# Fitting a minibinder to the helix and sheet of a BolA domain

The binder covers a patch where a helix lies beside a β-sheet on the target, a BolA domain protein from leotiomyceta. This surface mixes nonpolar side chains, positive charges and exposed backbone.

Target sequence: MSEPSGVSAEGLKVKITDLLNASYVEIEDMSGGCGQAFSAVIVSPQFEKKTTLARHRLVNGALKTEIAAIHAWTPKCYTPEQWQKQKEDGKEAVAPGKNTTGEVVDGTSA

The starting binder is a helical chain of 64 residues: SFRELYEKAKEEVLKLIKEKGMSYNDAAEEVIEYYEKRAESPEEKKMVDDVYEELQDYMFEVLQ

Predicted complex (target, then binder):
Amino acid sequence: MSEPSGVSAEGLKVKITDLLNASYVEIEDMSGGCGQAFSAVIVSPQFEKKTTLARHRLVNGALKTEIAAIHAWTPKCYTPEQWQKQKEDGKEAVAPGKNTTGEVVDGTSA
Amino acid sequence: SFRELYEKAKEEVLKLIKEKGMSYNDAAEEVIEYYEKRAESPEEKKMVDDVYEELQDYMFEVLQ
């Protein structure tokens, strides 16, 4: 399967950013560059207070032509708050004792 | 339960694709909207959301 769709990750990123007022967009072509399968992370305040279905409808309505031209489309839609929390949870591997952040306050000869 | 809802929703989505020629996206939206409108608690609504996300992952793998 290598028939090009005419859809590119960069084209999707630009369009999503503009149409959804997205603050962050990450798109990967999972079809080896054929533009037939994309995974996406989309962060937009327009997703606030919406169910996953409502968020996908917002995205899919904006990209209806592009999605119809490809075989697979898997967006993950976050609000900025949810995305920040997702990143914090992914970094939960903080060593016990917690001053391992490297924050050194040296200047007191106590 | 999540597993029961997921398997039922997946079966219904595949049926719509096969029998009505619907795209995956349209079929999934229709099936999930049905369950979303009938979810009564925040826990049920989250379960429907989680099911939708799992359906997306499944169809992404199958369609490649």

Every structure and outcome here is a computed prediction, and none comes from an assay. Each design makes one or more replacements in the template, meaning the best binder so far. Target residues are always labelled as such, and all others belong to the binder.

## Helix 3 across the target's sheet and helix

Q: Ile32 rests against target Leu53, and Phe60 against target Met30, Phe38, Ala72 and Thr74. Would Ile32Met + Phe60Val bind more weakly than the template, or more strongly?

A: Probably neither; the predictions are roughly equal, and the template stays. Met32 has no steady contact, and Val60 reaches only target Thr74. The contacts do not explain why the lost packing is tolerated.

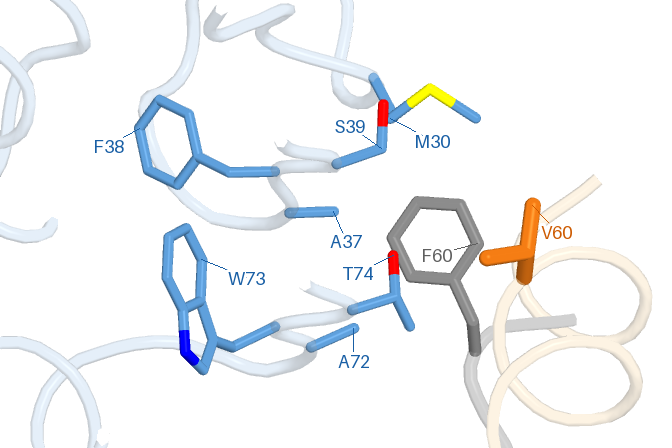
Phe60Val is shown with the old side chain gray, the new one orange, and target residues, including Met30, Phe38 and Thr74, blue. Dashes in these pictures mark polar contacts in a single prediction; the text counts only contacts that most of the models share.

Q: Asp49 touches target Thr52 and hydrogen-bonds to its backbone. Does Asp49Phe retain less affinity than the template?

A: Yes, far less is predicted, and no reliable pose emerges. Phenylalanine cannot supply that hydrogen bond, which may contribute.

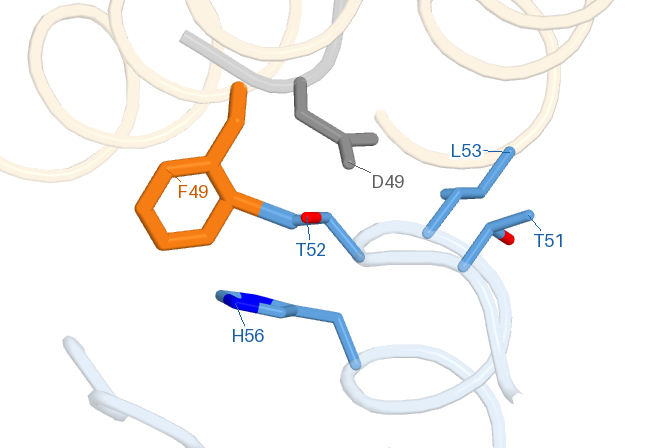
Asp49Phe appears beside target Thr51, Thr52, Leu53 and His56.

Q: Tyr52 lies against target Thr52, Leu53 and His56, and both it and Gln56 hydrogen-bond to that histidine. Is Tyr52Asp + Gln56Ile predicted to improve on the template?

A: No, it is a large step backward, and the binder cannot be placed with confidence. Losing the ring and both bonds is a plausible cause, though the replacements cannot be judged separately.

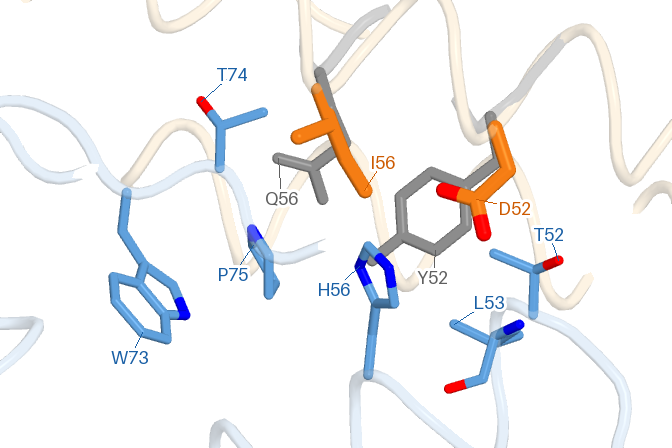
Tyr52Asp + Gln56Ile is laid onto the earlier pose near target Thr52, Leu53 and His56.

Q: True or false: Asp49Tyr, replacing the aspartate bonded to target Thr52, changes the template's binding very little.

A: True, as modelled, so the template stays. Tyr49 lies against target Thr51 and Thr52, and Asn25 gains a bond to the backbone of target Trp73, while Glu36 and Gln56 lose some packing. Since phenylalanine fares much worse, the hydroxyl may make a ring tolerable in this polar spot.

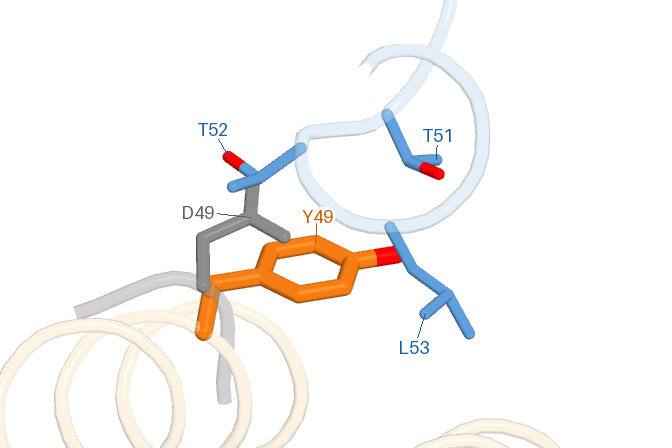
Asp49Tyr appears beside target Thr51, Thr52 and Leu53.

Q: Would Asp49Lys, at the same contact with target Thr52, bind more weakly than the template, or more strongly?

A: More weakly, the prediction says, with no dependable pose. Backbone amides at the start of a helix generally welcome a hydrogen-bond acceptor, which lysine's side chain lacks.

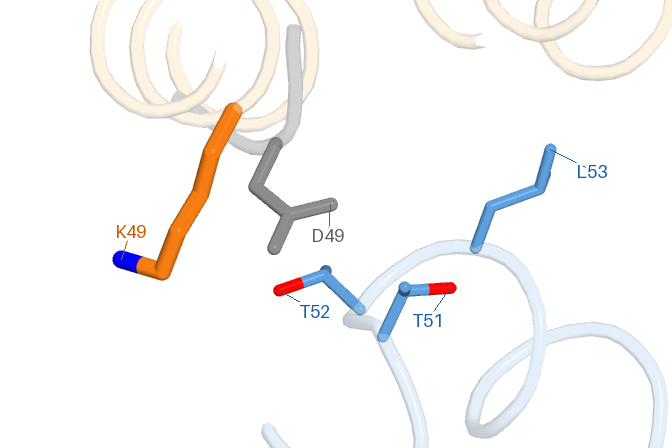
Asp49Lys is drawn with target Thr51, Thr52 and Leu53.

## Around target Trp73 and the rim

Q: Asn25, on helix 2, only grazes target Asn60 and Ile67. Does Asn25Leu retain less affinity than the template?

A: No, it is predicted to hold more, and it becomes the template. Leu25 settles against target Trp73, and this nonpolar contact probably outweighs two losses: Glu29's packing with target Arg57 and Gln56's bond to target His56.

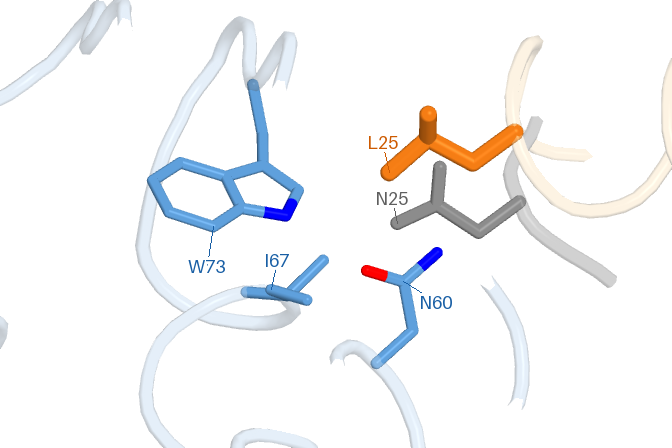
Asn25Leu appears among target Asn60, Ile67 and Trp73.

Q: Met59, on helix 3, has no lasting target contact. Is Met59Gln predicted to improve on the template?

A: No, it is a step backward. Gln59 touches target Ala72 and bonds to the backbone of target Trp73, but Tyr24 loses its own bond there and Phe60 leaves that tryptophan. Glutamine seems to compete with more useful partners.

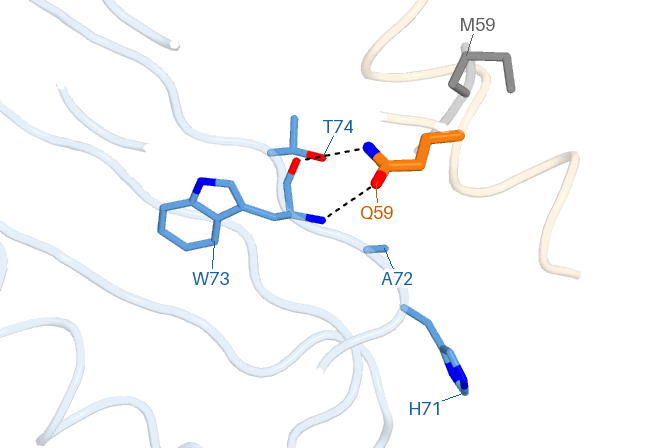
Met59Gln appears beside target His71, Ala72, Trp73 and Thr74.

Q: Glu54, also on helix 3, makes no steady contact either. True or false: Glu54Trp changes the template's binding very little.

A: False; predicted binding deteriorates. Trp54 finds no partner, yet the pose shifts, costing Tyr24 its bond to target Trp73 and Phe60 its contacts with target Met30 and Phe38. The harm appears indirect.

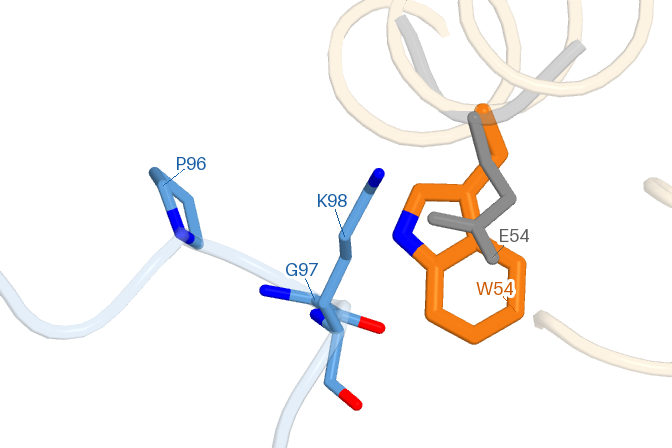
Glu54Trp is shown with target Pro96, Gly97 and Lys98, the old binder laid onto the new pose.

## The target's helix and its surroundings

Q: Glu29 touches target Leu53, forms a salt bridge with target Arg57 and bonds to target Asn60, while Gln56 leans on target His56. Would Glu29Ser + Gln56Met bind more weakly than the template, or more strongly?

A: More strongly, by prediction, and both replacements join the template. Ser29 hydrogen-bonds to target Arg57, and Met56 just brushes target His56. Burying less polar surface may help, but the contacts do not explain the gain, and neither replacement can claim it alone.

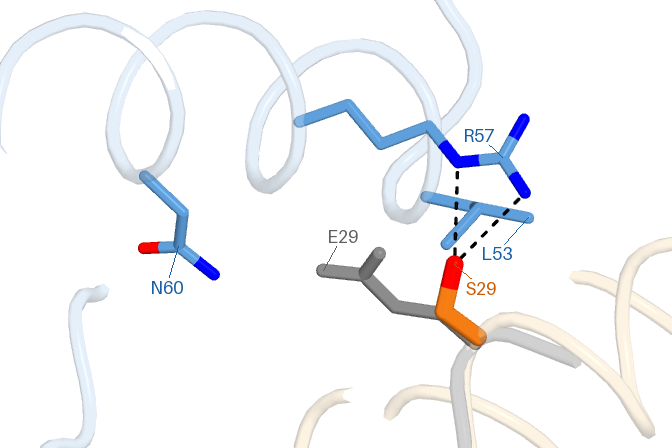
Glu29Ser faces target Leu53, Arg57 and Asn60.

Q: Ser23 sits in a loop without a steady target partner. Does Ser23Arg retain less affinity than the template?

A: No, computed affinity is about the same, and serine stays. Arg23 bonds to the backbone of target Ile67 and Ile70, perhaps just repaying the cost of ordering a long side chain.

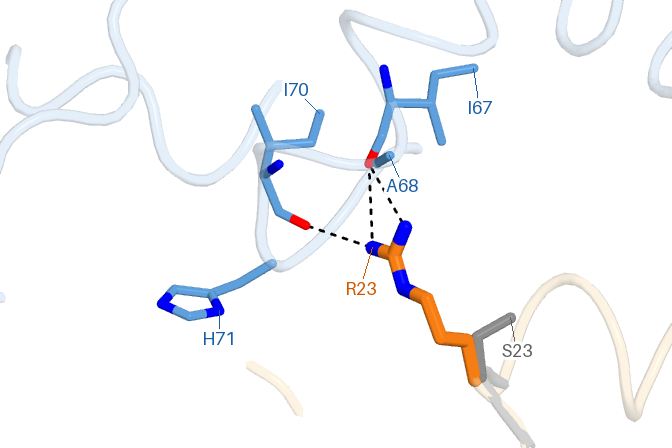
Ser23Arg is shown near target Ile67 and Ile70, the old binder laid onto the new pose.

Q: Met59 still lacks a steady contact. Is Met59Gln predicted to improve on the template now that Ser29 and Met56 are present?

A: No, it is a large step backward. Gln59 repeats its contacts with target Ala72 and Trp73 and adds a bond to target Thr74. Again Tyr24 and Phe60 lose their hold on target Trp73, and Asp49 also drops a bond to target Thr52. New bonds apparently cannot repay those displaced.

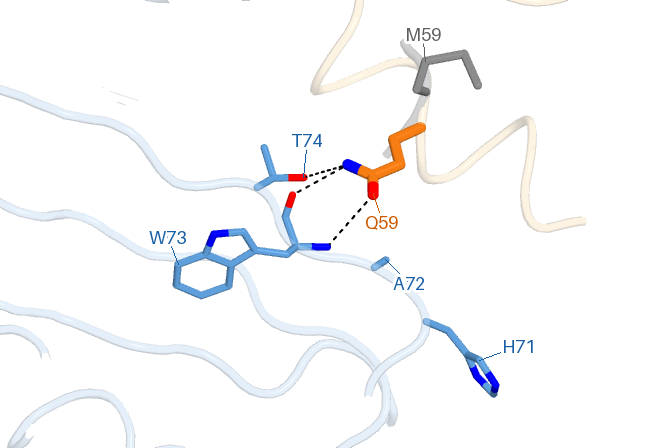
Met59Gln is drawn with target His71, Ala72, Trp73 and Thr74.

Q: Tyr52 covers target Thr52, Leu53 and His56, bonding to the histidine. True or false: Tyr52Phe changes the template's binding very little.

A: False; modelled binding deteriorates sharply. Phe52 keeps the packing but loses the bond, and Ser29 and Asp49 each lose one too, despite new contacts elsewhere. The hydroxyl probably helps align the wider interface.

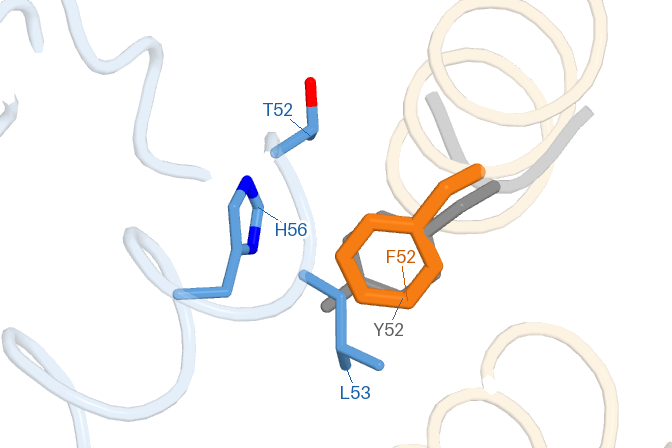
Tyr52Phe faces target Thr52, Leu53 and His56.

Q: Glu33, on helix 2, forms a salt bridge with target Arg57. Would Glu33Trp bind more weakly than the template, or more strongly?

A: Weaker binding is expected. Trp33 lies across target Leu53 and Arg57, but that packing seems worth less than the charge pair.

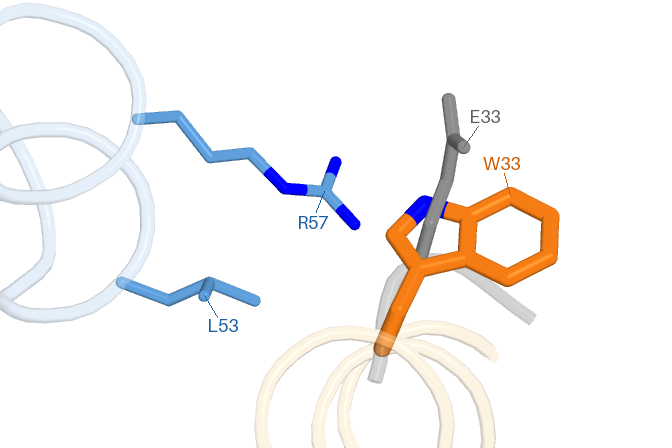
Glu33Trp appears beside target Leu53 and Arg57.

Q: Neighbouring Ile32 rests on target Leu53. Does Ile32Tyr retain less affinity than the template?

A: Yes, far less, as computed. Tyr32 still meets that leucine, but Ser29 loses its bond to target Arg57, and Glu36 loses its bond to target Thr51 and its packing with target Leu53. The bulky ring may wedge helix 2 away.

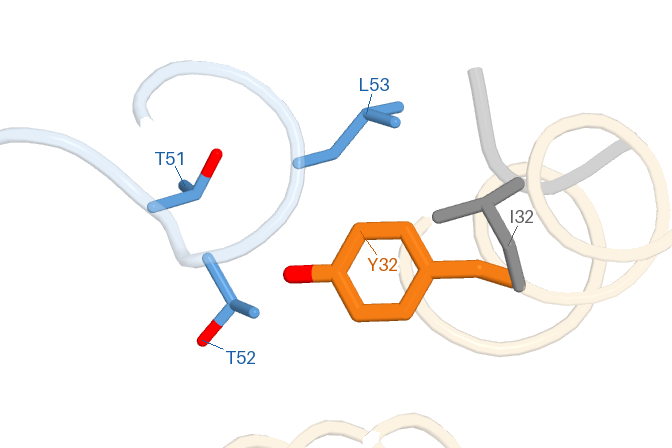
Ile32Tyr is drawn with target Thr51, Thr52 and Leu53.

Q: Ser23 has no steady partner, while Asp49 touches target Thr51 and bonds to both backbone and side chain of target Thr52. Is Ser23Arg + Asp49Asn predicted to improve on the template?

A: No, it is a large step backward, without a trustworthy pose. Ser23Arg alone changes little, so suspicion falls on Asn49, whose neutral amide probably accepts these bonds less well than a carboxylate.

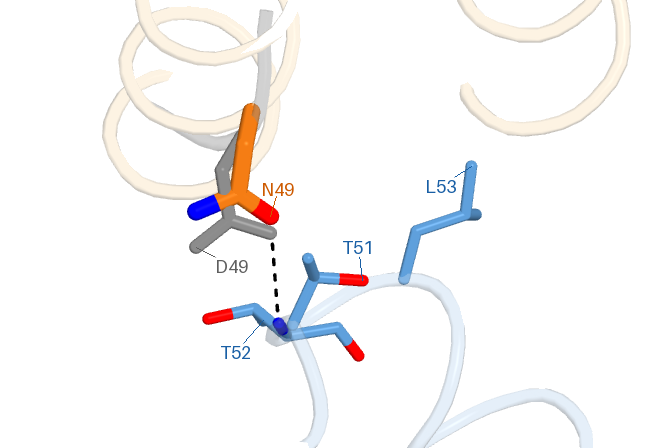
Asp49Asn appears beside target Thr51, Thr52 and Leu53.

## Beside target His71 and Ala72

Q: Leu63, near the end of helix 3, only skims target His71. True or false: Leu63Phe changes the template's binding very little.

A: False; predicted binding improves, and this becomes the template. Phe63 lightly touches target His71 and Ala72, Phe60 gains target Ala37, and Asp49 slips off target Thr51. The ring may help seat Phe60, although its own contacts explain little.

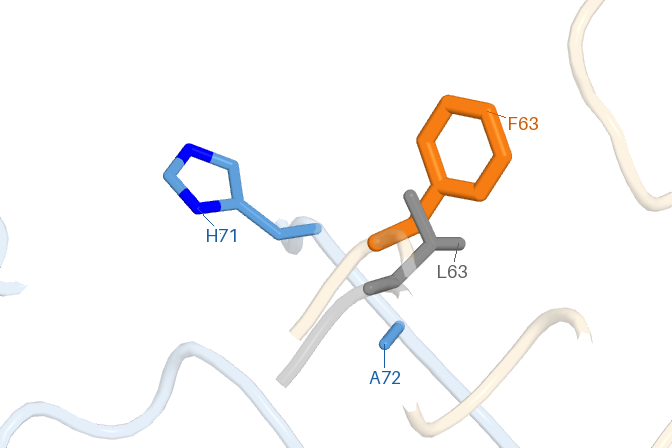
Leu63Phe appears beside target His71 and Ala72.

Q: Glu36 bonds to target Thr51 and touches target Leu53, while Phe63 grazes target His71 and Ala72. Would Glu36Met + Phe63Ile bind more weakly than the template, or more strongly?

A: More weakly, by prediction. Met36 hardly reaches target Thr51. Ile63 packs against target His71 and bonds to it through its own backbone, but Phe60 loses target Ala37. Either replacement could be responsible.

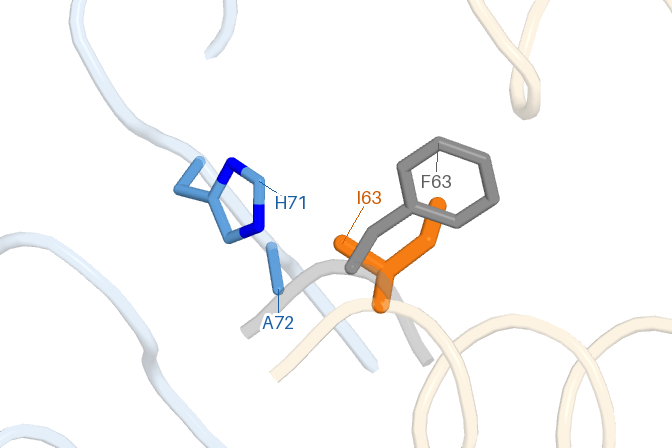
Phe63Ile is drawn with target His71 and Ala72.

Q: Tyr24, on helix 2, rests on target Ala72 and bonds to the backbone of target Trp73. Does Tyr24Met retain less affinity than the template?

A: Yes, far less is predicted. Met24 holds no steady contact, suggesting that this strand suits a rigid ring tipped with a hydroxyl.

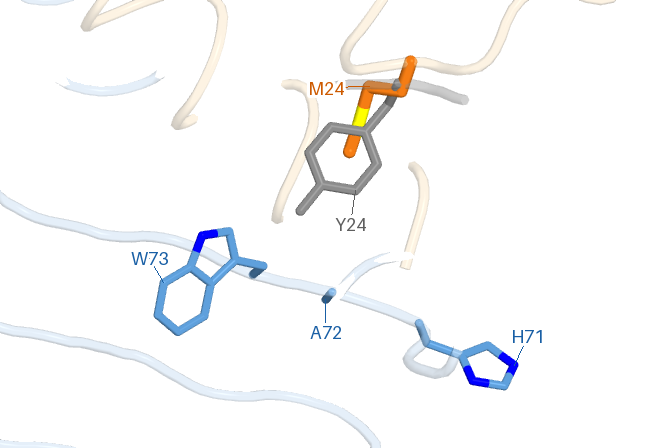
Tyr24Met faces target His71, Ala72 and Trp73.

## The whole interface

The best design carries Asn25Leu + Glu29Ser + Gln56Met + Leu63Phe. It is predicted to bind far better than the starting binder, with a confidently modelled interface.

Its sequence is: SFRELYEKAKEEVLKLIKEKGMSYLDAASEVIEYYEKRAESPEEKKMVDDVYEELMDYMFEVFQ

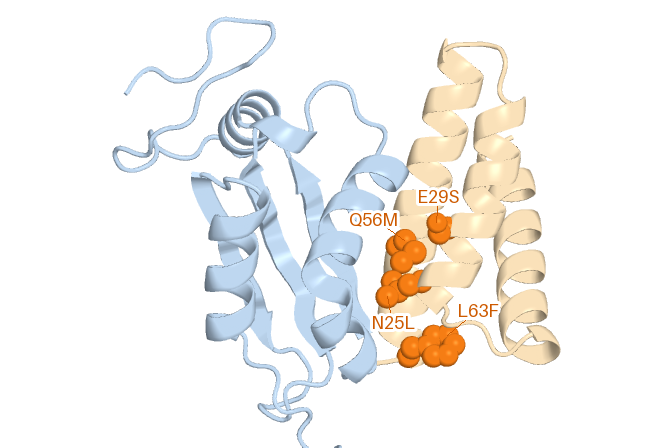
The final complex shows the target in pale blue and the binder in pale orange, with side chains that differ from the start as orange spheres.

Along the target's helix, the predictions favor well-placed polar groups: Asp49 at target Thr52, the Tyr52 hydroxyl at target His56, and a negative Glu33 opposite target Arg57. Glu36 at target Thr51 and the Ser29 and Met56 pair also belong to the favored design, though their individual worth is unresolved.

Along the sheet, they favor Tyr24 bonding to the backbone of target Trp73, nonpolar Leu25, and aromatic Phe63. Phe60 spreads broadly over this surface, although one early design tolerates valine there.

The predictions argue against removing the hydroxyl-bearing tyrosines at binder positions 24 and 52, adding large rings at 32, 33 or 54, and placing phenylalanine, lysine or probably asparagine at 49. They also disfavor glutamine at 59, whose new hydrogen bonds come at the expense of existing contacts with target Trp73.